The target was the VirK protein of Legionella, possibly just one domain of it.

Target sequence: MKKTVLSLMAAAAFSVQAAELASFPEVADAVSHGQVLSFVWSVKNCVSEMPLPDVTTSIQPNAIMLIAGQLVTASDRHFTLNDPFLPGTPAFGYSKFELTADGKAALKITLMRAADYSKVKEYSIQCHLGNGLNIFTAG

Starting nanobody, numbered sequentially along the chain: QVQLQESGGGLVQAGGSLRLSCAVSGITINDYFMYWYRQAPGKQRELVAIILKYDRTIYADSAKGRFTISRDNTKNTVYLQMDNLKPEDTAVYYCNASRVGGDYWGQGTQVTVSS

Folding the sequences together gives this model.
């Protein structure tokens, strides 16, 4: 008599790949699910009162908030020795990011002396999600 | 003082065209991102189109293929060319100039599309 062996499916393991989040709802959903996000700033594509350099920076903020479903905020602090406004002196750069539901993205940077957190310089740029700010899930 | 003044709205039949203008004084439009929004009665204001640095443009899905945002830096004016208009395009259209430290709005211009 035949023996029927039911080979039950192997569960396919899908690895999560880095993906661009191209809309505010996608970003808000990712924040709501605790995903790690990379913020890539292409500064030359943004607007500011001051001329902007051709700089691209990538930051994975360790604190991200979704506020009232309409505002995503994030922050980061980095250490540097080579900031042009404070050459050769240890400094912290504090960056605050704000993204509104219409895709407007603001970056505020505060440069502080590492020794006592005294403020040296503060500047701001406006970017747009998909143009000057691209957000990715971590792969 | 910063002023944004929209013009070019009005009544048009479905399938028709309008060109909106936003004349700007007190700022240089090339230093800002320039936006068109619209608001229909009883609805929230929604994005229509953006002109970004280097004349890159973004359109809402409802506007793609029918609307064109452009600017003339010598006249400090932003335009919205609206073609193949539909009754659902009926709204007040607002011009906005935005950057950190500056967020300026016009008073709006009414667009009404009849069937």

Every structure and every effect on binding described here came from computer prediction, not from measurement.

The first candidate carried D31L and I58K. In the starting nanobody, Asp31 of CDR1 only grazed the target's Val47, while Ile58 of CDR2 lay against the target's His128. Predicted affinity was higher, and this candidate became the parent, the design to be mutated next. Leu31 and Lys58 made the same contacts as their predecessors, so the contacts did not explain the gain, and neither mutation could be credited alone.

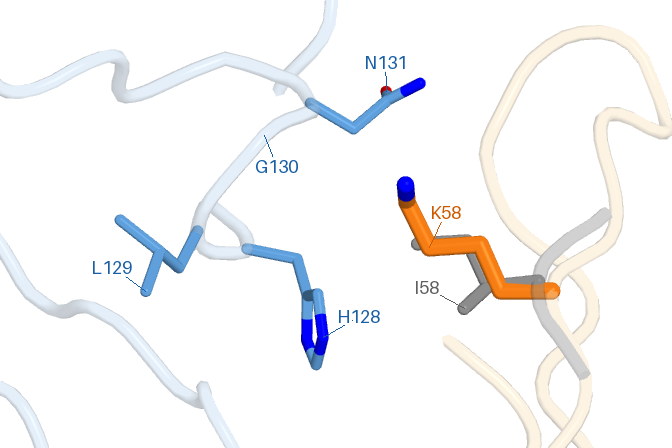
I58K beside target His128, Leu129, Gly130 and Asn131, with the old side chain in gray, the new one in orange and target residues in blue. Dashes in these pictures mark polar contacts in a single prediction; the description keeps to bonds found in a majority of the models.

F33L replaced a CDR1 phenylalanine that rested on the target's Cys46, Val47, Gln126, Cys127 and His128. The mutation was predicted to stabilize the complex and was carried forward. Leu33 reached only Val47, Gln126 and Cys127, but the nanobody's framework Tyr37 now packed against target Asp102. A smaller, more flexible hydrophobic side chain may have let the two surfaces settle together better.

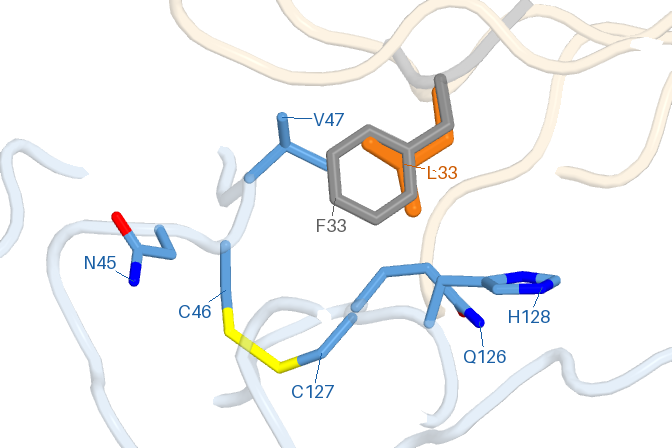
F33L among target Cys46, Val47, Gln126, Cys127 and His128.

K53D reversed a charge in CDR2, where Lys53 hydrogen-bonded to the backbone of target Lys44 and Cys46 and leaned on Asn45. By the model, this candidate was far less likely to bind, and it was dropped. It could not be placed reliably on the target. Lysine can donate hydrogen bonds to backbone carbonyl oxygens, whereas a short, negative aspartate would probably repel them.

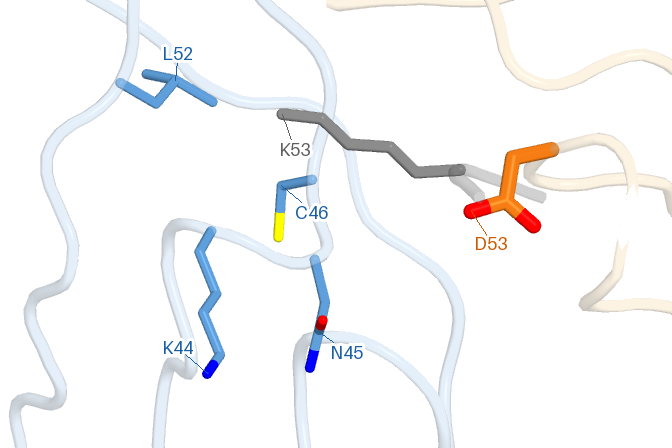
K53D laid onto the parent's pose, near target Lys44, Asn45 and Cys46.

Y32G removed a CDR1 ring that made only glancing contact with target Val47. Predicted affinity was lower, so the parent stayed. Gly32 still brushed Val47, but in CDR3, Arg99 lost its hold on target Val47, Ser48 and Glu49. New contacts from the nanobody's Ser98, Val100 and Asp103 did not compensate. Tyr32 may have supported the neighboring loop, with glycine leaving the region too flexible.

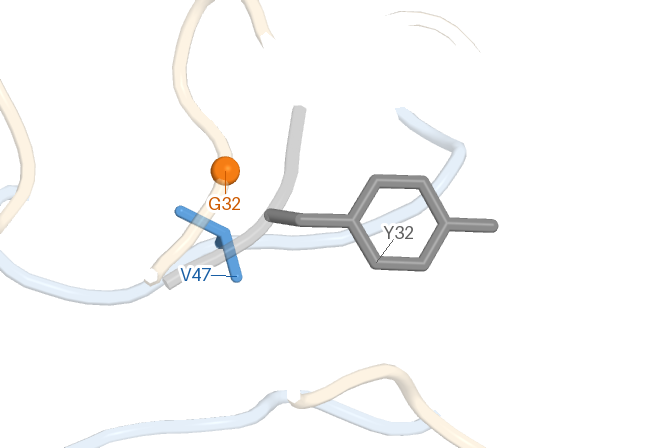
Y32G next to target Val47.

I50Y and D103E came together. Ile50 of CDR2 sat against target His128, and Asp103 of CDR3 formed a salt bridge with target Lys104. The pair was predicted to destabilize the complex and was not kept. Tyr50 retained His128 and added a hydrogen bond to target Asn131, Glu103 preserved the salt bridge, and the nanobody's Tyr37 and Ser98 gained hydrogen bonds to Lys104. However, its Lys53 lost hold of target Lys44, Asn45 and Cys46. One or both larger side chains may have shifted the nanobody enough to release that anchor.

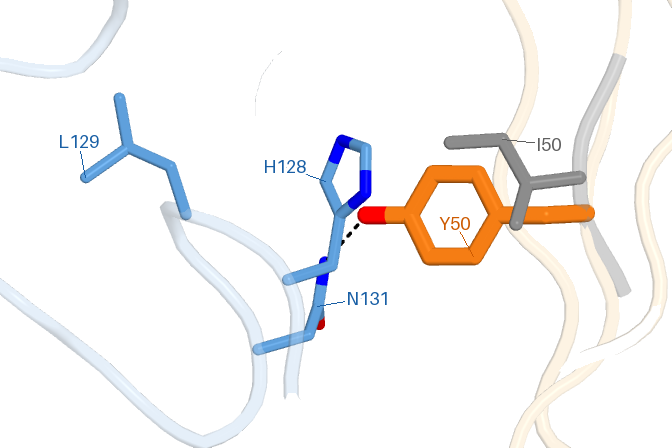
I50Y beside target His128, Leu129 and Asn131.

Y54W enlarged a CDR2 residue that hydrogen-bonded to the backbone of target Lys44. Predicted affinity was essentially unchanged, and the parent was retained. Trp54 made a bond to the same backbone, although the nanobody's Lys53 lost its own bond there and Tyr37 no longer packed on target Asp102. Either aromatic hydrogen-bond donor seemed to serve.

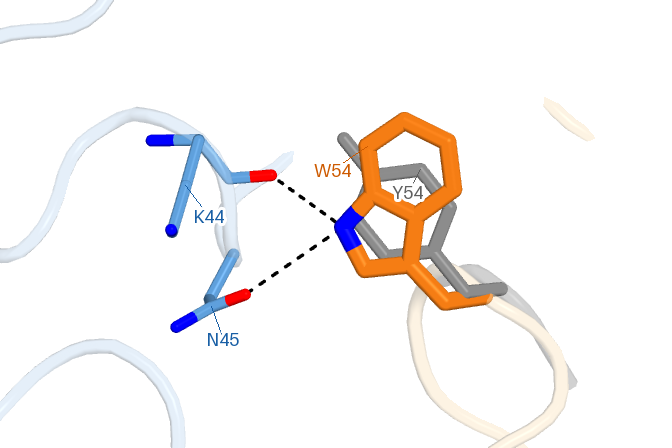
Y54W near target Lys44 and Asn45.

K53E put glutamate in place of the lysine that gripped target Lys44, Asn45 and Cys46. The candidate was predicted to bind much more weakly and was discarded. No dependable binding arrangement emerged. Glutamate reaches farther than aspartate, so the trouble probably lay less in length than in trading a positive donor for a negative acceptor.

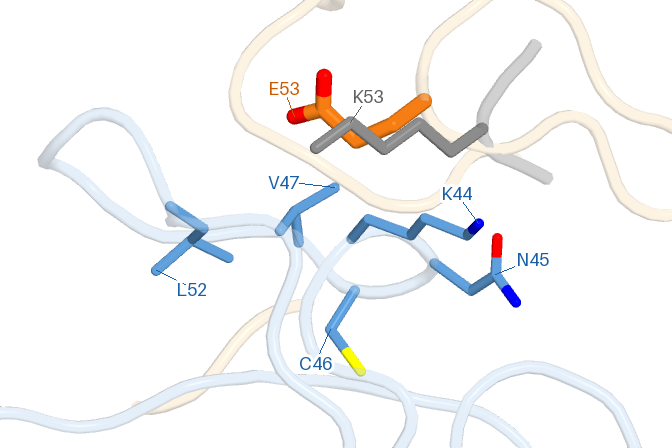
K53E alongside target Lys44, Asn45, Cys46 and Val47.

N30F and L33I both altered CDR1, where Asn30 skimmed target Val47 and Leu33 packed against Val47, Gln126 and Cys127. By the model, binding was about as likely as before, so neither was adopted. Phe30 stayed at the fringe, and Ile33 kept leucine's contacts. Position 33 apparently tolerated an isomer, while the added ring found little to cover.

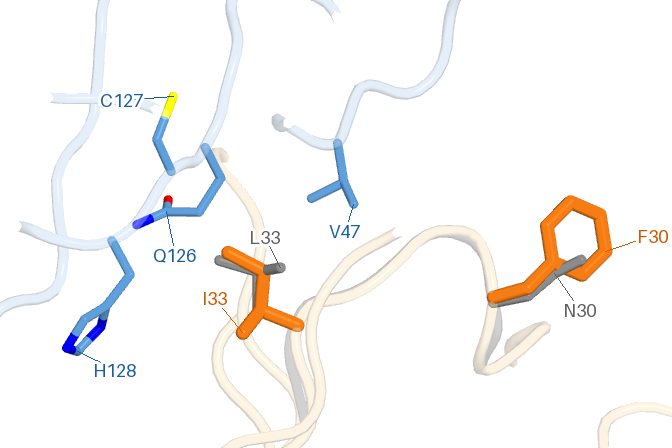
L33I and N30F with target Val47, Gln126, Cys127 and His128.

R99H changed the CDR3 arginine that lay along target Val47, Ser48, Glu49 and Gln126 and, in this comparison, formed a salt bridge with Glu49. The mutation was predicted to leave the complex about as stable, and the parent stood. His99 merely grazed Gln126, and the nanobody's Val100 lost its contact with target Ala106 and its backbone bond to Gln126. Meanwhile, the nanobody's Tyr32 picked up packing and a hydrogen bond with Glu49, and Tyr37 bonded to target Lys104. These gains may have offset the losses.

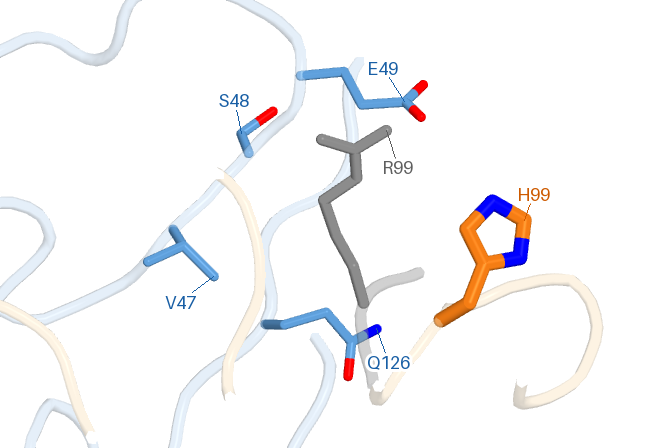
R99H near target Val47, Ser48, Glu49 and Gln126.

L31A and I50G shrank two side chains: Leu31, which lightly touched target Val47 and Ser48, and Ile50, which rested on target His128. This candidate was predicted to bind more tightly and became the new parent. Ala31 still grazed Val47, Gly50 had no consistent contact, and the nanobody's Tyr37 gained a hydrogen bond to target Lys104. Less bulk near His128 may have eased the fit, in keeping with the earlier result for Tyr50, but neither position was tested alone.

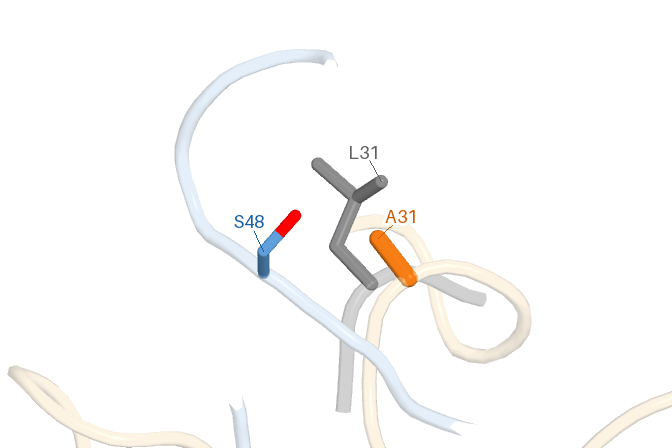
L31A next to target Ser48.

K53F offered a hydrophobic ring to target Lys44, Asn45 and Cys46, which Lys53 still held in the new parent. Predicted affinity was far lower, and the mutation was rejected. The model found no convincing placement. Since a neutral ring fared as poorly as both acids, the common cause was probably the loss of lysine's positive, hydrogen-bond-donating tip.

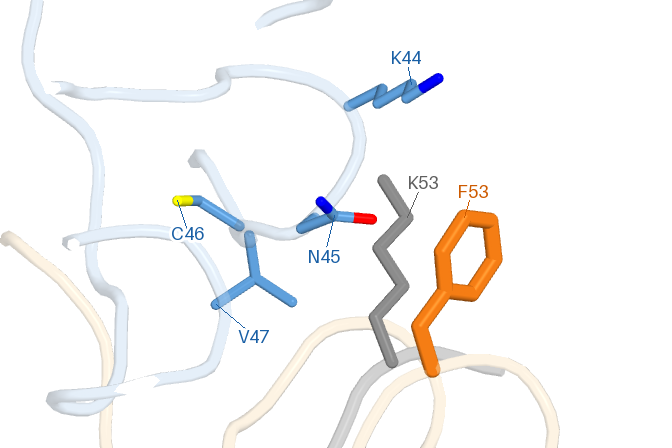
K53F laid onto the parent's pose, by target Lys44, Asn45, Cys46 and Val47.

R56G and D103S removed two charges. Arg56 of CDR2 hardly reached target Asn131, whereas Asp103 paired with target Lys104. Together they were predicted to destabilize the complex severely, and both were set aside. The nanobody's position became uncertain. Losing the salt bridge was a plausible cause, though glycine might also have loosened CDR2.

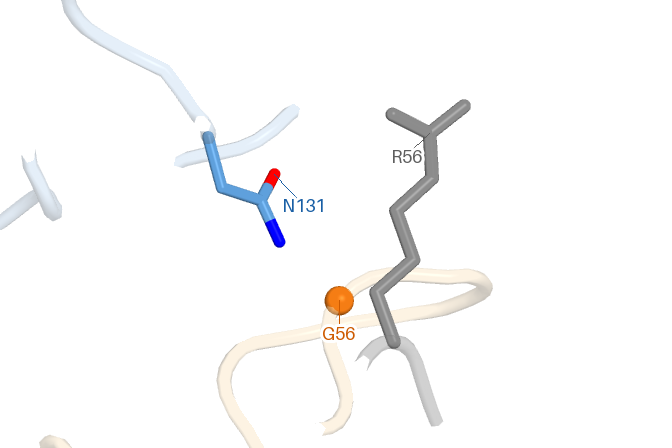
R56G near target Asn131.

Y35L was combined with R99S. Tyr35 of CDR1 packed against target Lys104 and His128 and hydrogen-bonded to the latter, while Arg99 covered target Val47, Ser48 and Glu49. The model rated this candidate much less likely to bind, leaving the parent in place. There was no trustworthy complex to inspect. Leucine lacks tyrosine's flat ring and hydroxyl, and histidine had been tolerated at 99, so suspicion fell on Y35L, although serine could have contributed.

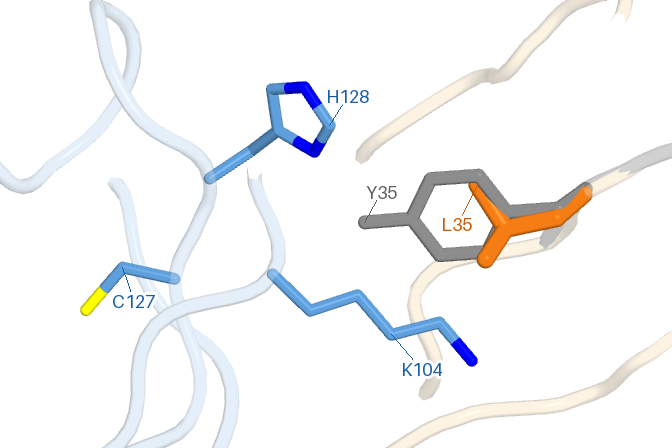
Y35L laid onto the parent's pose, with target Lys104, Cys127 and His128.

The next candidate carried K58Q and N96W. In the parent, Lys58 lay on target His128 and hydrogen-bonded to the backbone of Leu129, and Asn96 of CDR3 hydrogen-bonded to target Lys104. Predicted affinity fell sharply, and neither mutation was kept. No well-defined complex was obtained. Tryptophan may have crowded the polar groups around Lys104, and glutamine may have held the Leu129 backbone less well, but the two effects could not be separated.

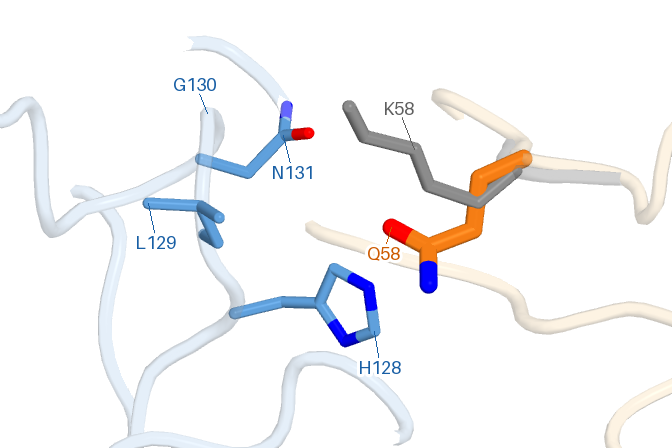
K58Q laid onto the parent's pose, beside target His128, Leu129, Gly130 and Asn131.

R99N and V100F changed adjacent CDR3 residues. Arg99 spanned target Val47, Ser48 and Glu49, while Val100 packed against target Lys108, Ser124 and Gln126 and made a backbone hydrogen bond to Gln126. The candidate was predicted to bind more weakly and did not replace the parent. Asn99 kept only Val47, and Phe100 only Ser124. The ring may have been too large to let the loop lie along the target's strand, and the shorter asparagine may have added to the cost.

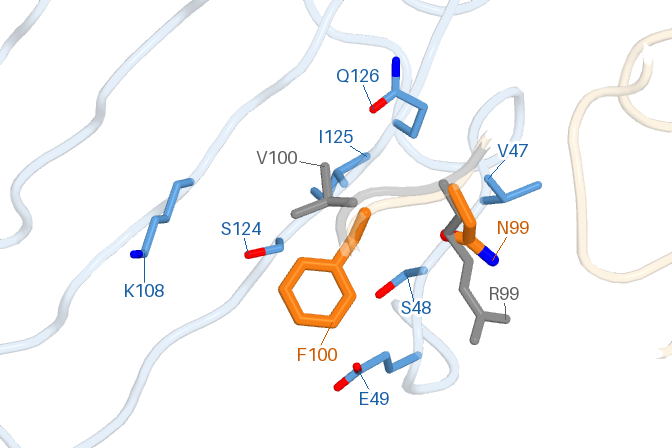
V100F and R99N with target Val47, Ser48, Glu49, Lys108, Ser124 and Gln126.

Y32G was also tried with L33V. Tyr32 sat at the edge of target Val47, and Leu33 pressed on Val47, Gln126 and Cys127. A large destabilization was predicted, so the parent remained. Gly32 still skimmed Val47, and Val33 only just reached Val47 and Gln126. As with Y32G alone, the nanobody's Arg99 left target residues 47 to 49 and Ser98 bonded to Gln126, while here Lys53 also met Val47. Valine was probably too short, compounding the cost of glycine, though the parent had changed since that earlier test.

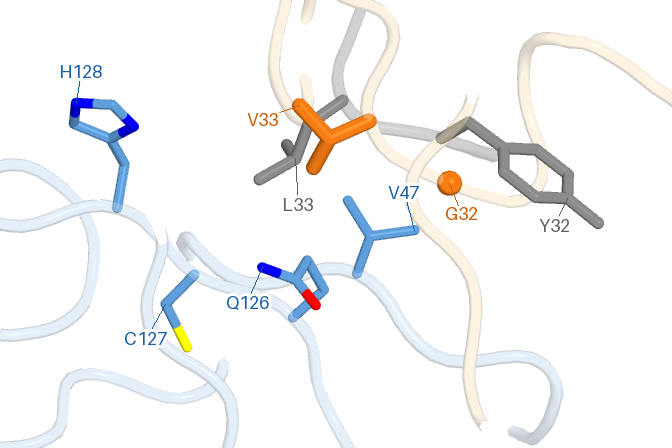
L33V and Y32G near target Val47, Gln126, Cys127 and His128.

The best design overall differed from the start by D31A, F33L, I50G and I58K. Its predicted affinity was far higher, and its interface was modelled with confidence.

Final sequence: QVQLQESGGGLVQAGGSLRLSCAVSGITINAYLMYWYRQAPGKQRELVAGILKYDRTKYADSAKGRFTISRDNTKNTVYLQMDNLKPEDTAVYYCNASRVGGDYWGQGTQVTVSS

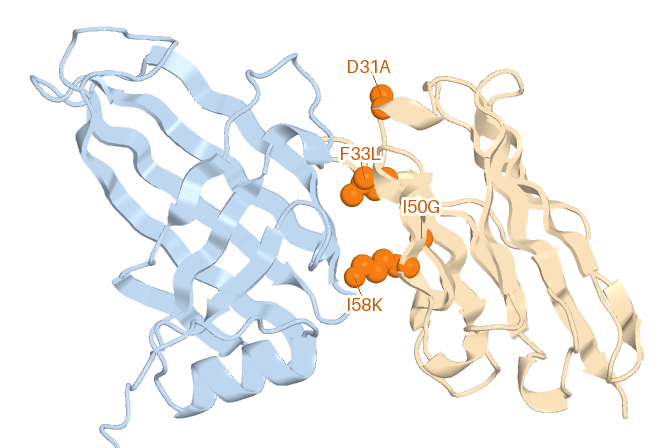
The final complex, with the target in pale blue, the nanobody in pale orange and the side chains that differ from the start as orange spheres.

For this target, the predictions favored a nanobody with lysine at 53, donating hydrogen bonds to the backbone of target Lys44 and Cys46, and tyrosine or tryptophan beside it at 54. They favored leucine or isoleucine at 33, against target Val47, Gln126 and Cys127, with Tyr32 retained next door. Around target Lys104, the preferred design offered polar partners in Tyr37, Asn96 and Asp103. It met target His128 with Tyr35, Leu52 and Lys58, leaving position 50 small. Compact Val100 lay against the target strand at Gln126, and Arg99 covered target residues 47 to 49, although histidine did about as well. Several of these preferences rested on paired mutations and so remained tentative.

The predictions argued most clearly against acids or phenylalanine at nanobody position 53, and against glycine at 32. Less certainly, they disfavored bulky rings at 50, 96 and 100, valine at 33, and giving up Tyr35 or the negative charge at 103.